# Antibody edits at a helical surface of FlgN

The antibody Fv studied here covers a surface of FlgN, from Negativicutes, built from helices and a short loop. Charged, polar and hydrophobic side chains all lie within its reach.

Target sequence: MKAPKELWQDYYFLTQEMSKFLIRNDIDLFFELMNQREKIQAELDNCEDAYKRTAEGRSLLESIRLTNQGISHRLQFLLNTAKQQETVSNAYDGYGERPVGNRLDQKS

Starting Fv: VH: QITLKESGPTLVKPTQTLTLTCTVSGFSLTSSRVNWIRQPPGKALEWLGVIKPKGNKSYNAAFMSRLTITKDNSKNQVVLTMNNMDPVDTATYYCARTLQFWLHYPFDYWGQGTLVTVSS VL: DIQMTQSPSSLSASVGDRVTITCKASQDILDYLAWYQQKPGKAPKLLIYDATYRYTGVPDRFSGSGYGTDFTFTISSLQPEDIATYFCQQSFLTPYTFGQGTKLEIK

Predicted complex (target, then binder):
């Protein structure tokens, strides 16, 4: 089991990679990276809050937040293309402009 | 649809143990976190603790010594047990589901709550 | 523990008024803030999450803003059905903590 700091660092890395490949319109790799990040998020769900209390942790979480906002914005933009709408909608359900921005209950 | 409902005694004597049951419907306890929160009359809500999909728990340190949260996934029930009740523990007790995205998401569905009065 | 301080504690306004409620965290919580509506005898209802996003089905007259320690909740045009107590909540660090609430009445 990885330490909380290591898990948040992995989450951050995956978030940056997701943004990078989404900008390049590599949608298949974007969703693969998102699946990997979801596994890390499941482990973080059971972690204590110790890392978040540190200055390093707060800075990392802020970087993740800003990158996620960019990802959300880009995905919302892509949703107006019919070719990609079903794939993006299935993976992004619950995290659009105003939607809950979470996965369905049975996946969590 | 998605519902949570608290049940249990409404009157408890000081020093007794409180047991409340939260019965859920419309979602699975194997995929969702369920929290217990209470509200003393005229006061702010207080978070008591959470039970997570795989059965791990986190408790508010202020209550940790006398608080236990358990669940039975097949019965759709989450159980709060709180020992050594005192009149200051008089409150409405709620169970609530965590909105599942990132660990910091709030509580999107709440039970109606049950008032528990602690008096002799 | 992170203290959440709300103001005002109560507020009286007319239908159509712009209503503003503030919430201050005792330490930086980034955008890990939610707003709830609670009507008498009822459970809280989630309105705003992550400081600024409306939860599904929430009317667009409800909005939130802020980052760090200072947060604002706004009702742009008060409606009769908005009579309630409103709470903020931080979810940055456990124990999760709530403001004491603002009781909103129609005059």
């Amino acid at each position: 089991m990885k330490a909380p700091k290591e898990l948040w660092q992995d989450y951050y890395f995956l978030t940056q990679e997701m943004s990078k490949f989404l900008i390049r319109n590599d949608i298949d790799l974007f969703f693969e990276l998102m699946n990997q990040r979801e596994k890390i998020q499941a482990e973080l769900d059971n972690c204590e809050d110790a890392y978040k209390r540190t200055a390093e942790g707060r800075s990392l979480l802020e970087s993740i937040r800003l990158t996620n906002q960019g990802i959300s914005h880009r995905l919302q933009f892509l949703l107006n293309t019919a070719k990609q709408q079903e794939t993006v909608s299935n993976a992004y359900d619950g995290y659009g402009e105003r939607p809950v921005g979470n996965r369905l209950d049975q996946k969590s | 649809q998605i519902t949570l409902k608290e049940s249990g005694p409404t009157l408890v004597k000081p020093t007794q143990t409180l047991t409340l049951t939260c019965t859920v419907s419309g979602f699975s306890l194997t995929s969702s976190r369920v929290n217990w929160i209470r509200q003393p009359p005229g006061k702010a809500l207080e978070w008591l603790g959470v039970i997570k999909p795989k059965g791990n728990k986190s408790y508010n340190a202020a209550f940790m010594s006398r608080l236990t949260i358990t669940k039975d996934n097949s019965k759709n029930q989450v159980v709060l047990t709180m020992n050594n009740m005192d009149p200051v523990d008089t409150a409405t007790y709620y169970c609530a589901r965590t909105l599942q995205f990132w660990l910091h998401y709030p509580f999107d569905y709440w039970g109606q709550g049950t008032l528990v009065t602690v008096s002799s | 523990d992170i203290q959440m301080t709300q103001s005002p504690s109560s507020l009286s306004a007319s239908v159509g008024d712009r209503v503003t409620i503030t919430c201050k965290a005792s330490q930086d919580i980034l955008d890990y803030l939610a707003w709830y509506q609670q009507k008498p005898g009822k459970a809280p209802k989630l309105l705003i999450y992550d400081a600024t996003y409306r939860y599904t089905g929430v009317p667009d007259r409800f909005s939130g803003s802020g980052y760090g320690t200072d947060f604002t909740f706004t009702i742009s045009s008060l409606q009769p059905e908005d009579i309630a107590t409103y709470f903020c909540q931080q979810s940055f660090l456990t124990p999760y903590t709530f403001g004491q609430g603002t009781k909103l009445e129609i005059k």

HC and LC mark the binder's heavy and light chains, and numbering runs sequentially along each chain. Every structure and outcome here is computed, and nothing has been measured. Each mutant is made from, and compared with, the best design so far, called the incumbent.

## The light-chain loops

Could LC p.Thr56Met weaken the interaction with FlgN?

Result: Unlikely; predicted binding stays similar, and the incumbent remains. In CDR-L2, threonine grazes target Val100, while methionine grazes target Arg98. The pose shifts, bringing HC Trp102 against target Val100 but separating HC Arg33 from target Asp45 and LC Leu30 from target Leu61.

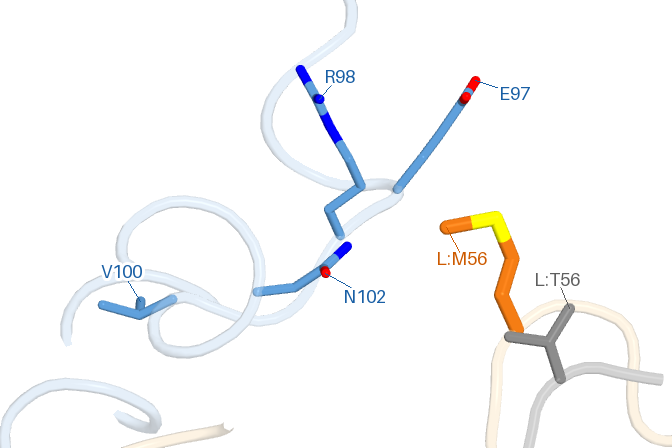
LC p.Thr56Met, with the old side chain gray, the new one orange, and target Glu97, Arg98, Val100 and Asn102 blue. These views use one predicted model apiece and draw its polar contacts as dashes; a bond that most other predictions lack is treated as absent in the text.

How does LC p.Tyr32Phe + LC p.Leu93Phe change affinity?

Result: Predicted affinity is about unchanged, so neither edit is kept. As the pose shifts, LC position 32 loses its faint contact with target Leu61, and LC position 93 trades packing against target Asp49 for target Lys52.

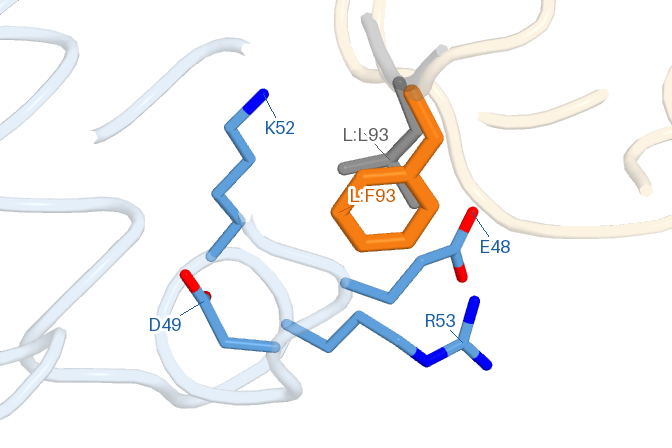
LC p.Leu93Phe near target Asp49 and Lys52, with the old binder laid onto the new pose.

## CDR-H3 and the surrounding positions

Does the HC p.Arg97Thr mutant hold onto the target as well as before?

Result: No, it is predicted to hold less well and is dropped. This CDR-H3 arginine has no stable target contact, yet the mutant cannot be placed reliably. Arginine may support the loop's shape.

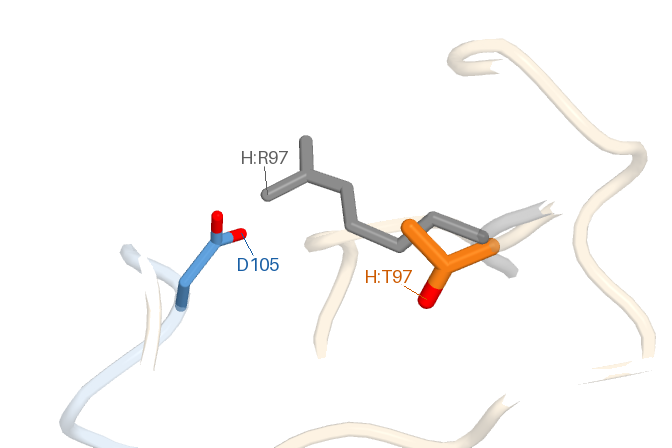
HC p.Arg97Thr laid onto the earlier pose, with target Asp105.

If only improvements are worth keeping, does HC p.Arg33Lys + LC p.Tyr49Met qualify?

Result: It does not; predicted binding goes down, and the pose becomes uncertain. In the incumbent, HC Arg33 forms a salt bridge with target Asp45, and framework LC Tyr49 brushes target Val100 and Gly101. Lysine keeps the charge with less reach, but either edit could be responsible.

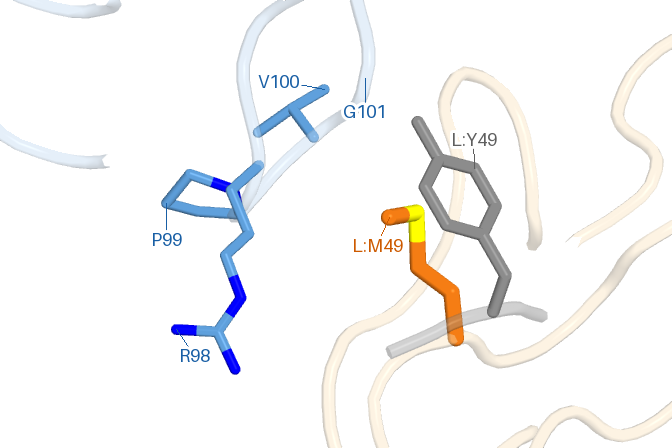
LC p.Tyr49Met with target Arg98, Pro99, Val100 and Gly101.

Is HC p.His104Thr + LC p.Leu30Ile a good or bad idea for binding?

Result: A good idea; predicted affinity rises, and this mutant becomes the incumbent. HC Thr104 lightly touches target Arg65, where histidine had no steady partner. In CDR-L1, packing at position 30 moves from target Leu61 to Glu62 as the pose shifts. Both new side chains branch near the backbone and may reshape their loops, but neither can take the credit alone.

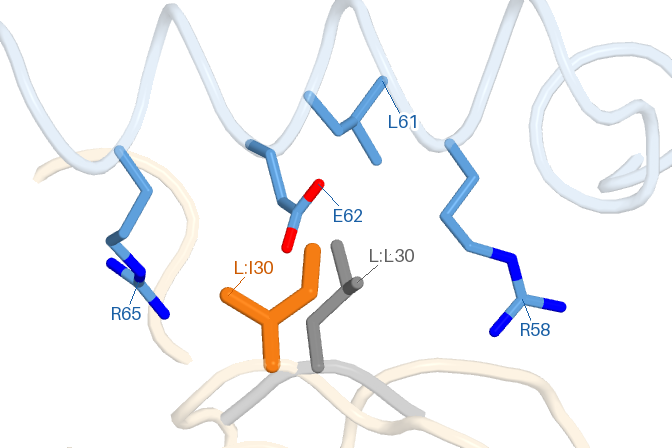
LC p.Leu30Ile with target Arg58, Leu61, Glu62 and Arg65.

Does HC p.Leu103Gly weaken or strengthen binding?

Result: It weakens predicted binding and is set aside. Leucine in CDR-H3 rests against target Trp8, Tyr11 and Gln41, whereas glycine yields no dependable pose. Removing the side chain probably costs hydrophobic packing against the aromatic rings and loosens the loop.

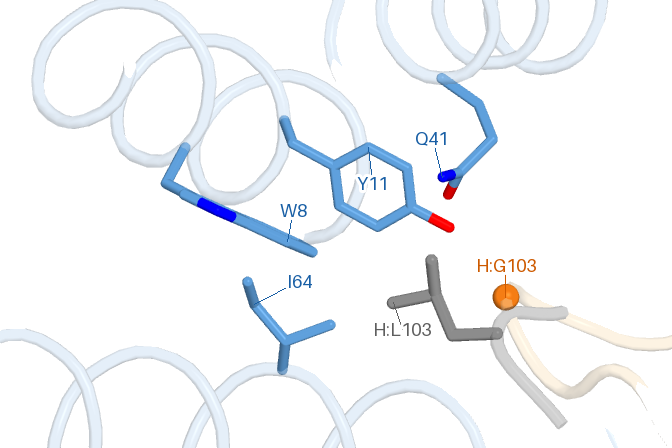
HC p.Leu103Gly with target Trp8, Tyr11, Gln41 and Ile64.

## Loops facing the helices and their connector

Could LC p.Phe92Ser weaken the interaction?

Result: Yes, it is predicted to, and the incumbent stays. This CDR-L3 phenylalanine lies against target Lys52 and hydrogen-bonds to it through the binder's backbone. Serine could in principle keep that bond, so the missing ring is the likelier cause, although the mutant's pose is too uncertain to tell.

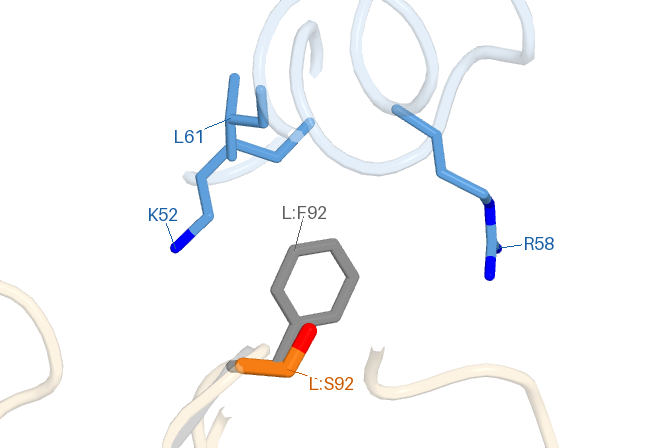
LC p.Phe92Ser laid onto the earlier pose, with target Lys52, Arg58 and Leu61.

How does LC p.Tyr32Leu change affinity?

Result: It raises predicted affinity greatly and is carried forward. Both side chains pack against target Arg65, and framework LC Tyr67 gains packing against target Glu62. The smaller leucine may let CDR-L1 settle against the helix, though the contacts hardly explain so large a gain.

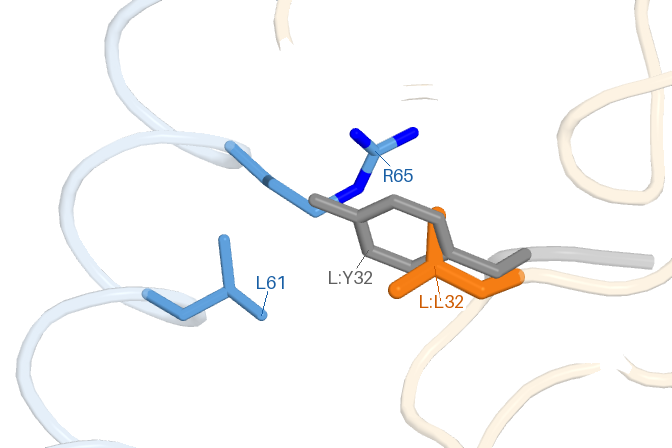
LC p.Tyr32Leu with target Leu61 and Arg65.

Does the HC p.Pro53Asn + LC p.Asp50Tyr mutant hold on as well as the incumbent?

Result: No, its modelled hold is far weaker, and both edits are dropped. Where proline only skims target Asp45 and Asn46, HC Asn53 packs against Asp45 and hydrogen-bonds to the target backbone at Ala42 and Asn46. However, LC Tyr50 replaces a salt bridge to target Arg65 with packing alone.

Elsewhere, HC Leu103 loses its backbone bond to target Gln41, and LC Asp28 and Leu32 lose packing against target Arg58 and Arg65, respectively. These losses seem to outweigh the new bonds, but the two edits cannot be separated.

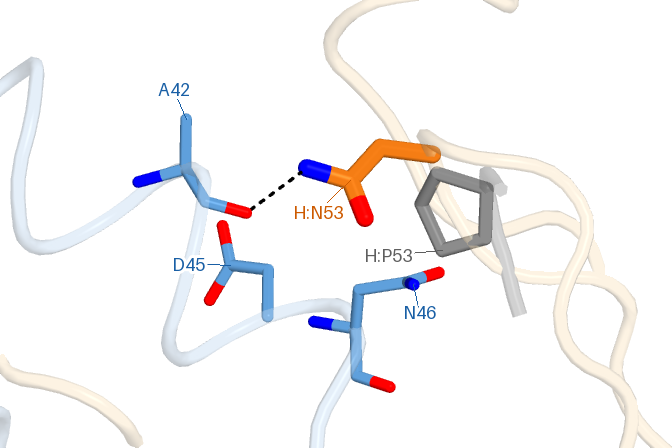
HC p.Pro53Asn with target Ala42, Asp45 and Asn46.

With a budget only for improved binders, does HC p.Leu103Ile qualify?

Result: It does not; computed binding goes down. Isoleucine keeps target Trp8 and Tyr11 and reaches Leu61, while LC Asp50 gains packing against target Arg65. But HC position 103 loses both its packing and its backbone bond to target Gln41, suggesting that shape matters here as well as hydrophobicity.

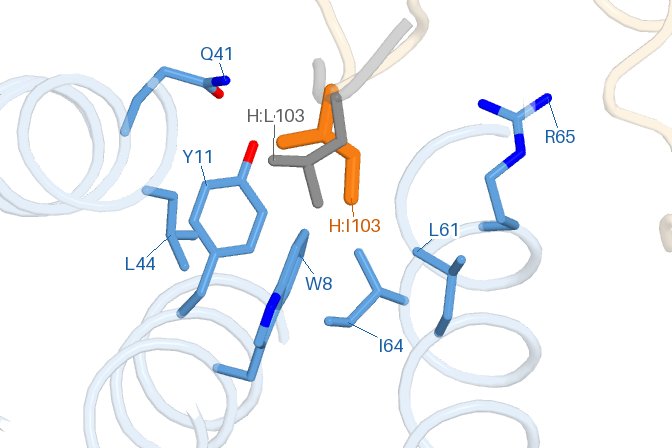
HC p.Leu103Ile with target Trp8, Tyr11, Gln41 and Leu61.

Is HC p.Tyr105Asp a good or bad idea for binding?

Result: A bad idea; predicted binding drops sharply, and tyrosine stays. It hydrogen-bonds from CDR-H3 to target Asp45. The mutant has no trustworthy pose, plausibly because aspartate is much shorter and brings a negative charge toward an acidic partner.

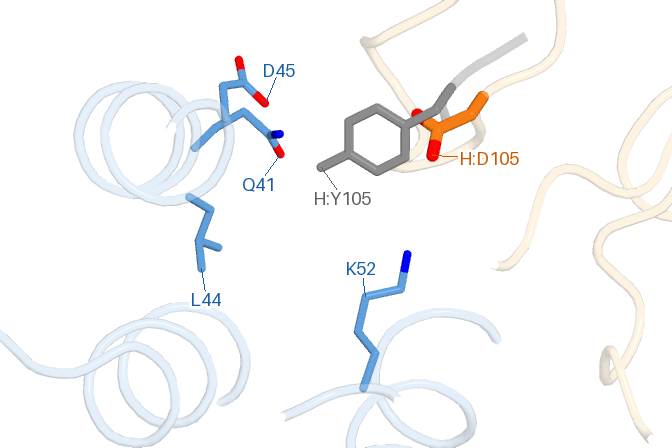
HC p.Tyr105Asp with target Gln41, Leu44, Asp45 and Lys52.

Does LC p.Ile30Tyr weaken or strengthen binding?

Result: It greatly weakens predicted binding and is discarded. Isoleucine now nestles against target Arg58, Leu61 and Glu62. Tyrosine gives no reliable placement, and its ring may be too bulky for a site that accepts leucine or isoleucine.

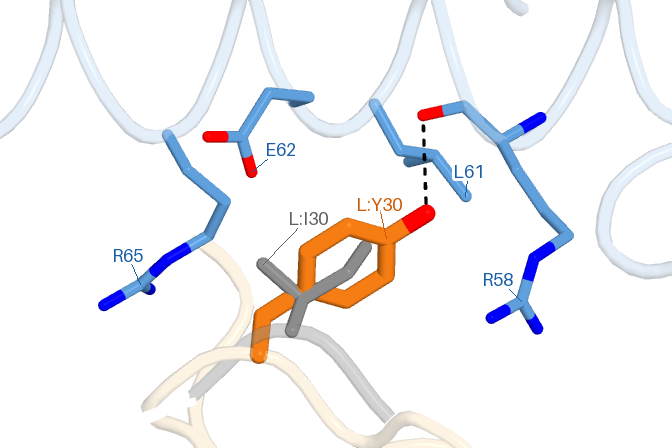
LC p.Ile30Tyr with target Arg58, Leu61, Glu62 and Arg65.

Could HC p.Leu103Ser weaken the interaction?

Result: Yes, the predicted loss is large, so leucine remains. No convincing pose emerges. A small polar side chain presumably cannot replace leucine against target Trp8, Tyr11 and Gln41. Together with glycine and isoleucine, serine points to a need for nonpolar bulk of a particular shape.

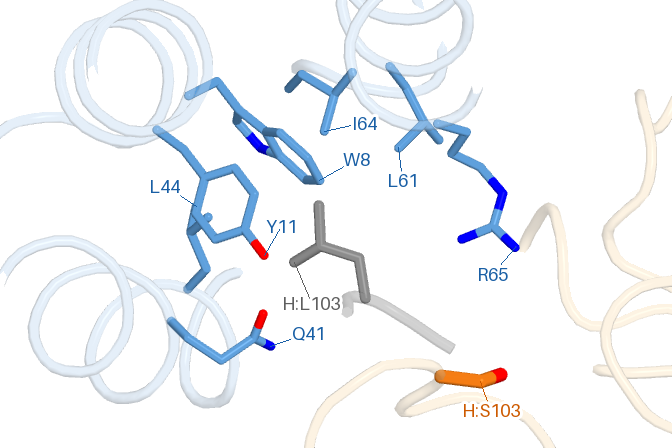
HC p.Leu103Ser laid onto the earlier pose, with target Trp8, Tyr11, Gln41 and Leu44.

## Charged positions in CDR-H2 and CDR-L1

How does HC p.Lys52Arg change affinity?

Result: It raises predicted affinity, giving a new incumbent. Arginine keeps lysine's packing against target Asn46 and its hydrogen bond to the backbone of target Cys47, and adds packing against Cys47 and Glu48. Its broad, flat guanidinium group may cover this loop better. The pose also shifts: HC Gln100 meets target Asp45, while HC Tyr105 and the backbone of HC Trp102 gain hydrogen bonds to target Gln41.

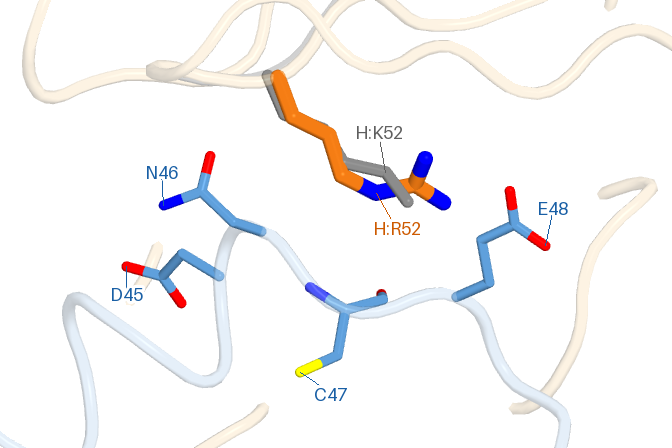
HC p.Lys52Arg with target Asp45, Asn46, Cys47 and Glu48.

Does the LC p.Asp28Glu mutant hold on as well as before?

Result: Yes, about as well by prediction, and the incumbent is retained. Aspartate packs against target Arg58 and forms a salt bridge with it, while the longer glutamate finds no lasting contact. That bridge therefore seems to contribute little.

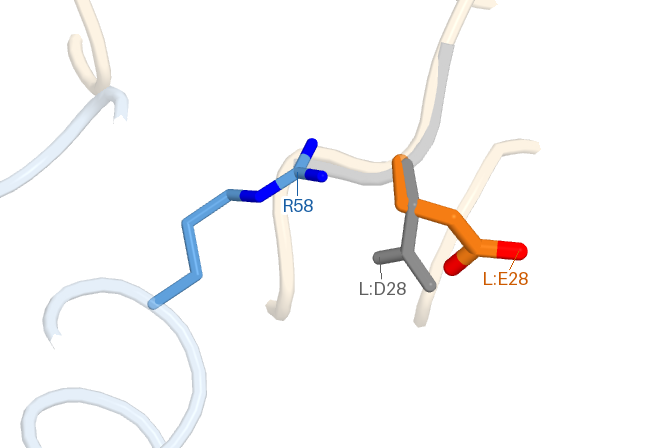
LC p.Asp28Glu with target Arg58.

If only stronger binders earn a place, does HC p.Arg52Gly qualify?

Result: It does not; predicted binding falls steeply. Glycine gives up the packing along target Asn46, Cys47 and Glu48 and the bond to the Cys47 backbone, and the Fv adopts a different pose. A long, basic side chain here probably helps anchor it.

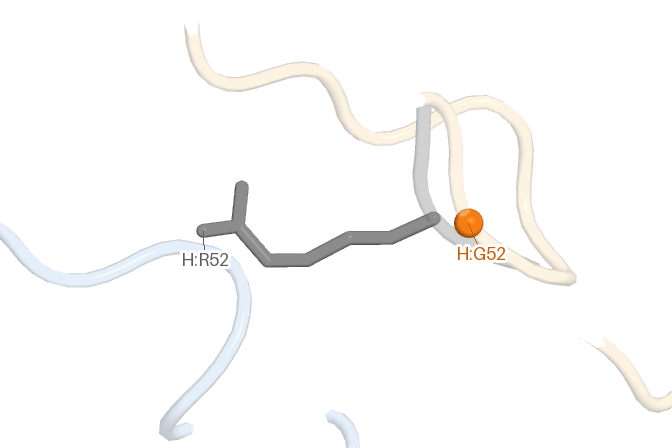
HC p.Arg52Gly, with the old binder laid onto the new pose and no target residue close enough to draw.

## The whole interface

The best design carries HC p.Lys52Arg + HC p.His104Thr + LC p.Leu30Ile + LC p.Tyr32Leu. It is predicted to bind far better than the starting Fv, with a confidently modelled interface.

Final Fv: VH: QITLKESGPTLVKPTQTLTLTCTVSGFSLTSSRVNWIRQPPGKALEWLGVIRPKGNKSYNAAFMSRLTITKDNSKNQVVLTMNNMDPVDTATYYCARTLQFWLTYPFDYWGQGTLVTVSS VL: DIQMTQSPSSLSASVGDRVTITCKASQDIIDLLAWYQQKPGKAPKLLIYDATYRYTGVPDRFSGSGYGTDFTFTISSLQPEDIATYFCQQSFLTPYTFGQGTKLEIK

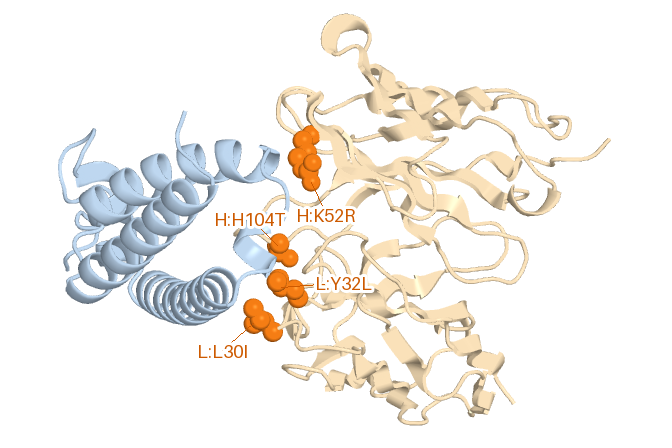
The final complex, with the target pale blue, the binder pale orange and side chains that differ from the start as orange spheres.

On the heavy chain, the predictions favor leucine at position 103, seated among target Trp8, Tyr11, Leu44, Leu61 and Ile64 with its backbone bonded to target Gln41. Around it they favor long side chains that donate hydrogen bonds: HC Tyr105 toward target Gln41 and Asp45, and HC Arg52 along target Asn46 to Glu48.

On the light chain, they favor aliphatic residues at positions 30 and 32, facing the target helix from Arg58 to Arg65, and the ring of LC Phe92 against target Lys52, Arg58 and Leu61. HC Arg33, HC Thr104 and LC Asp50 are reasonable to keep, though the evidence comes only from paired edits.

The predictions argue against shrinking or rebranching HC Leu103, stripping the side chain from HC Arg52, putting serine at LC position 92, adding tyrosine's bulk at LC position 30, or placing aspartate at HC position 105. They also favor keeping HC Arg97, which appears to matter without a steady target contact.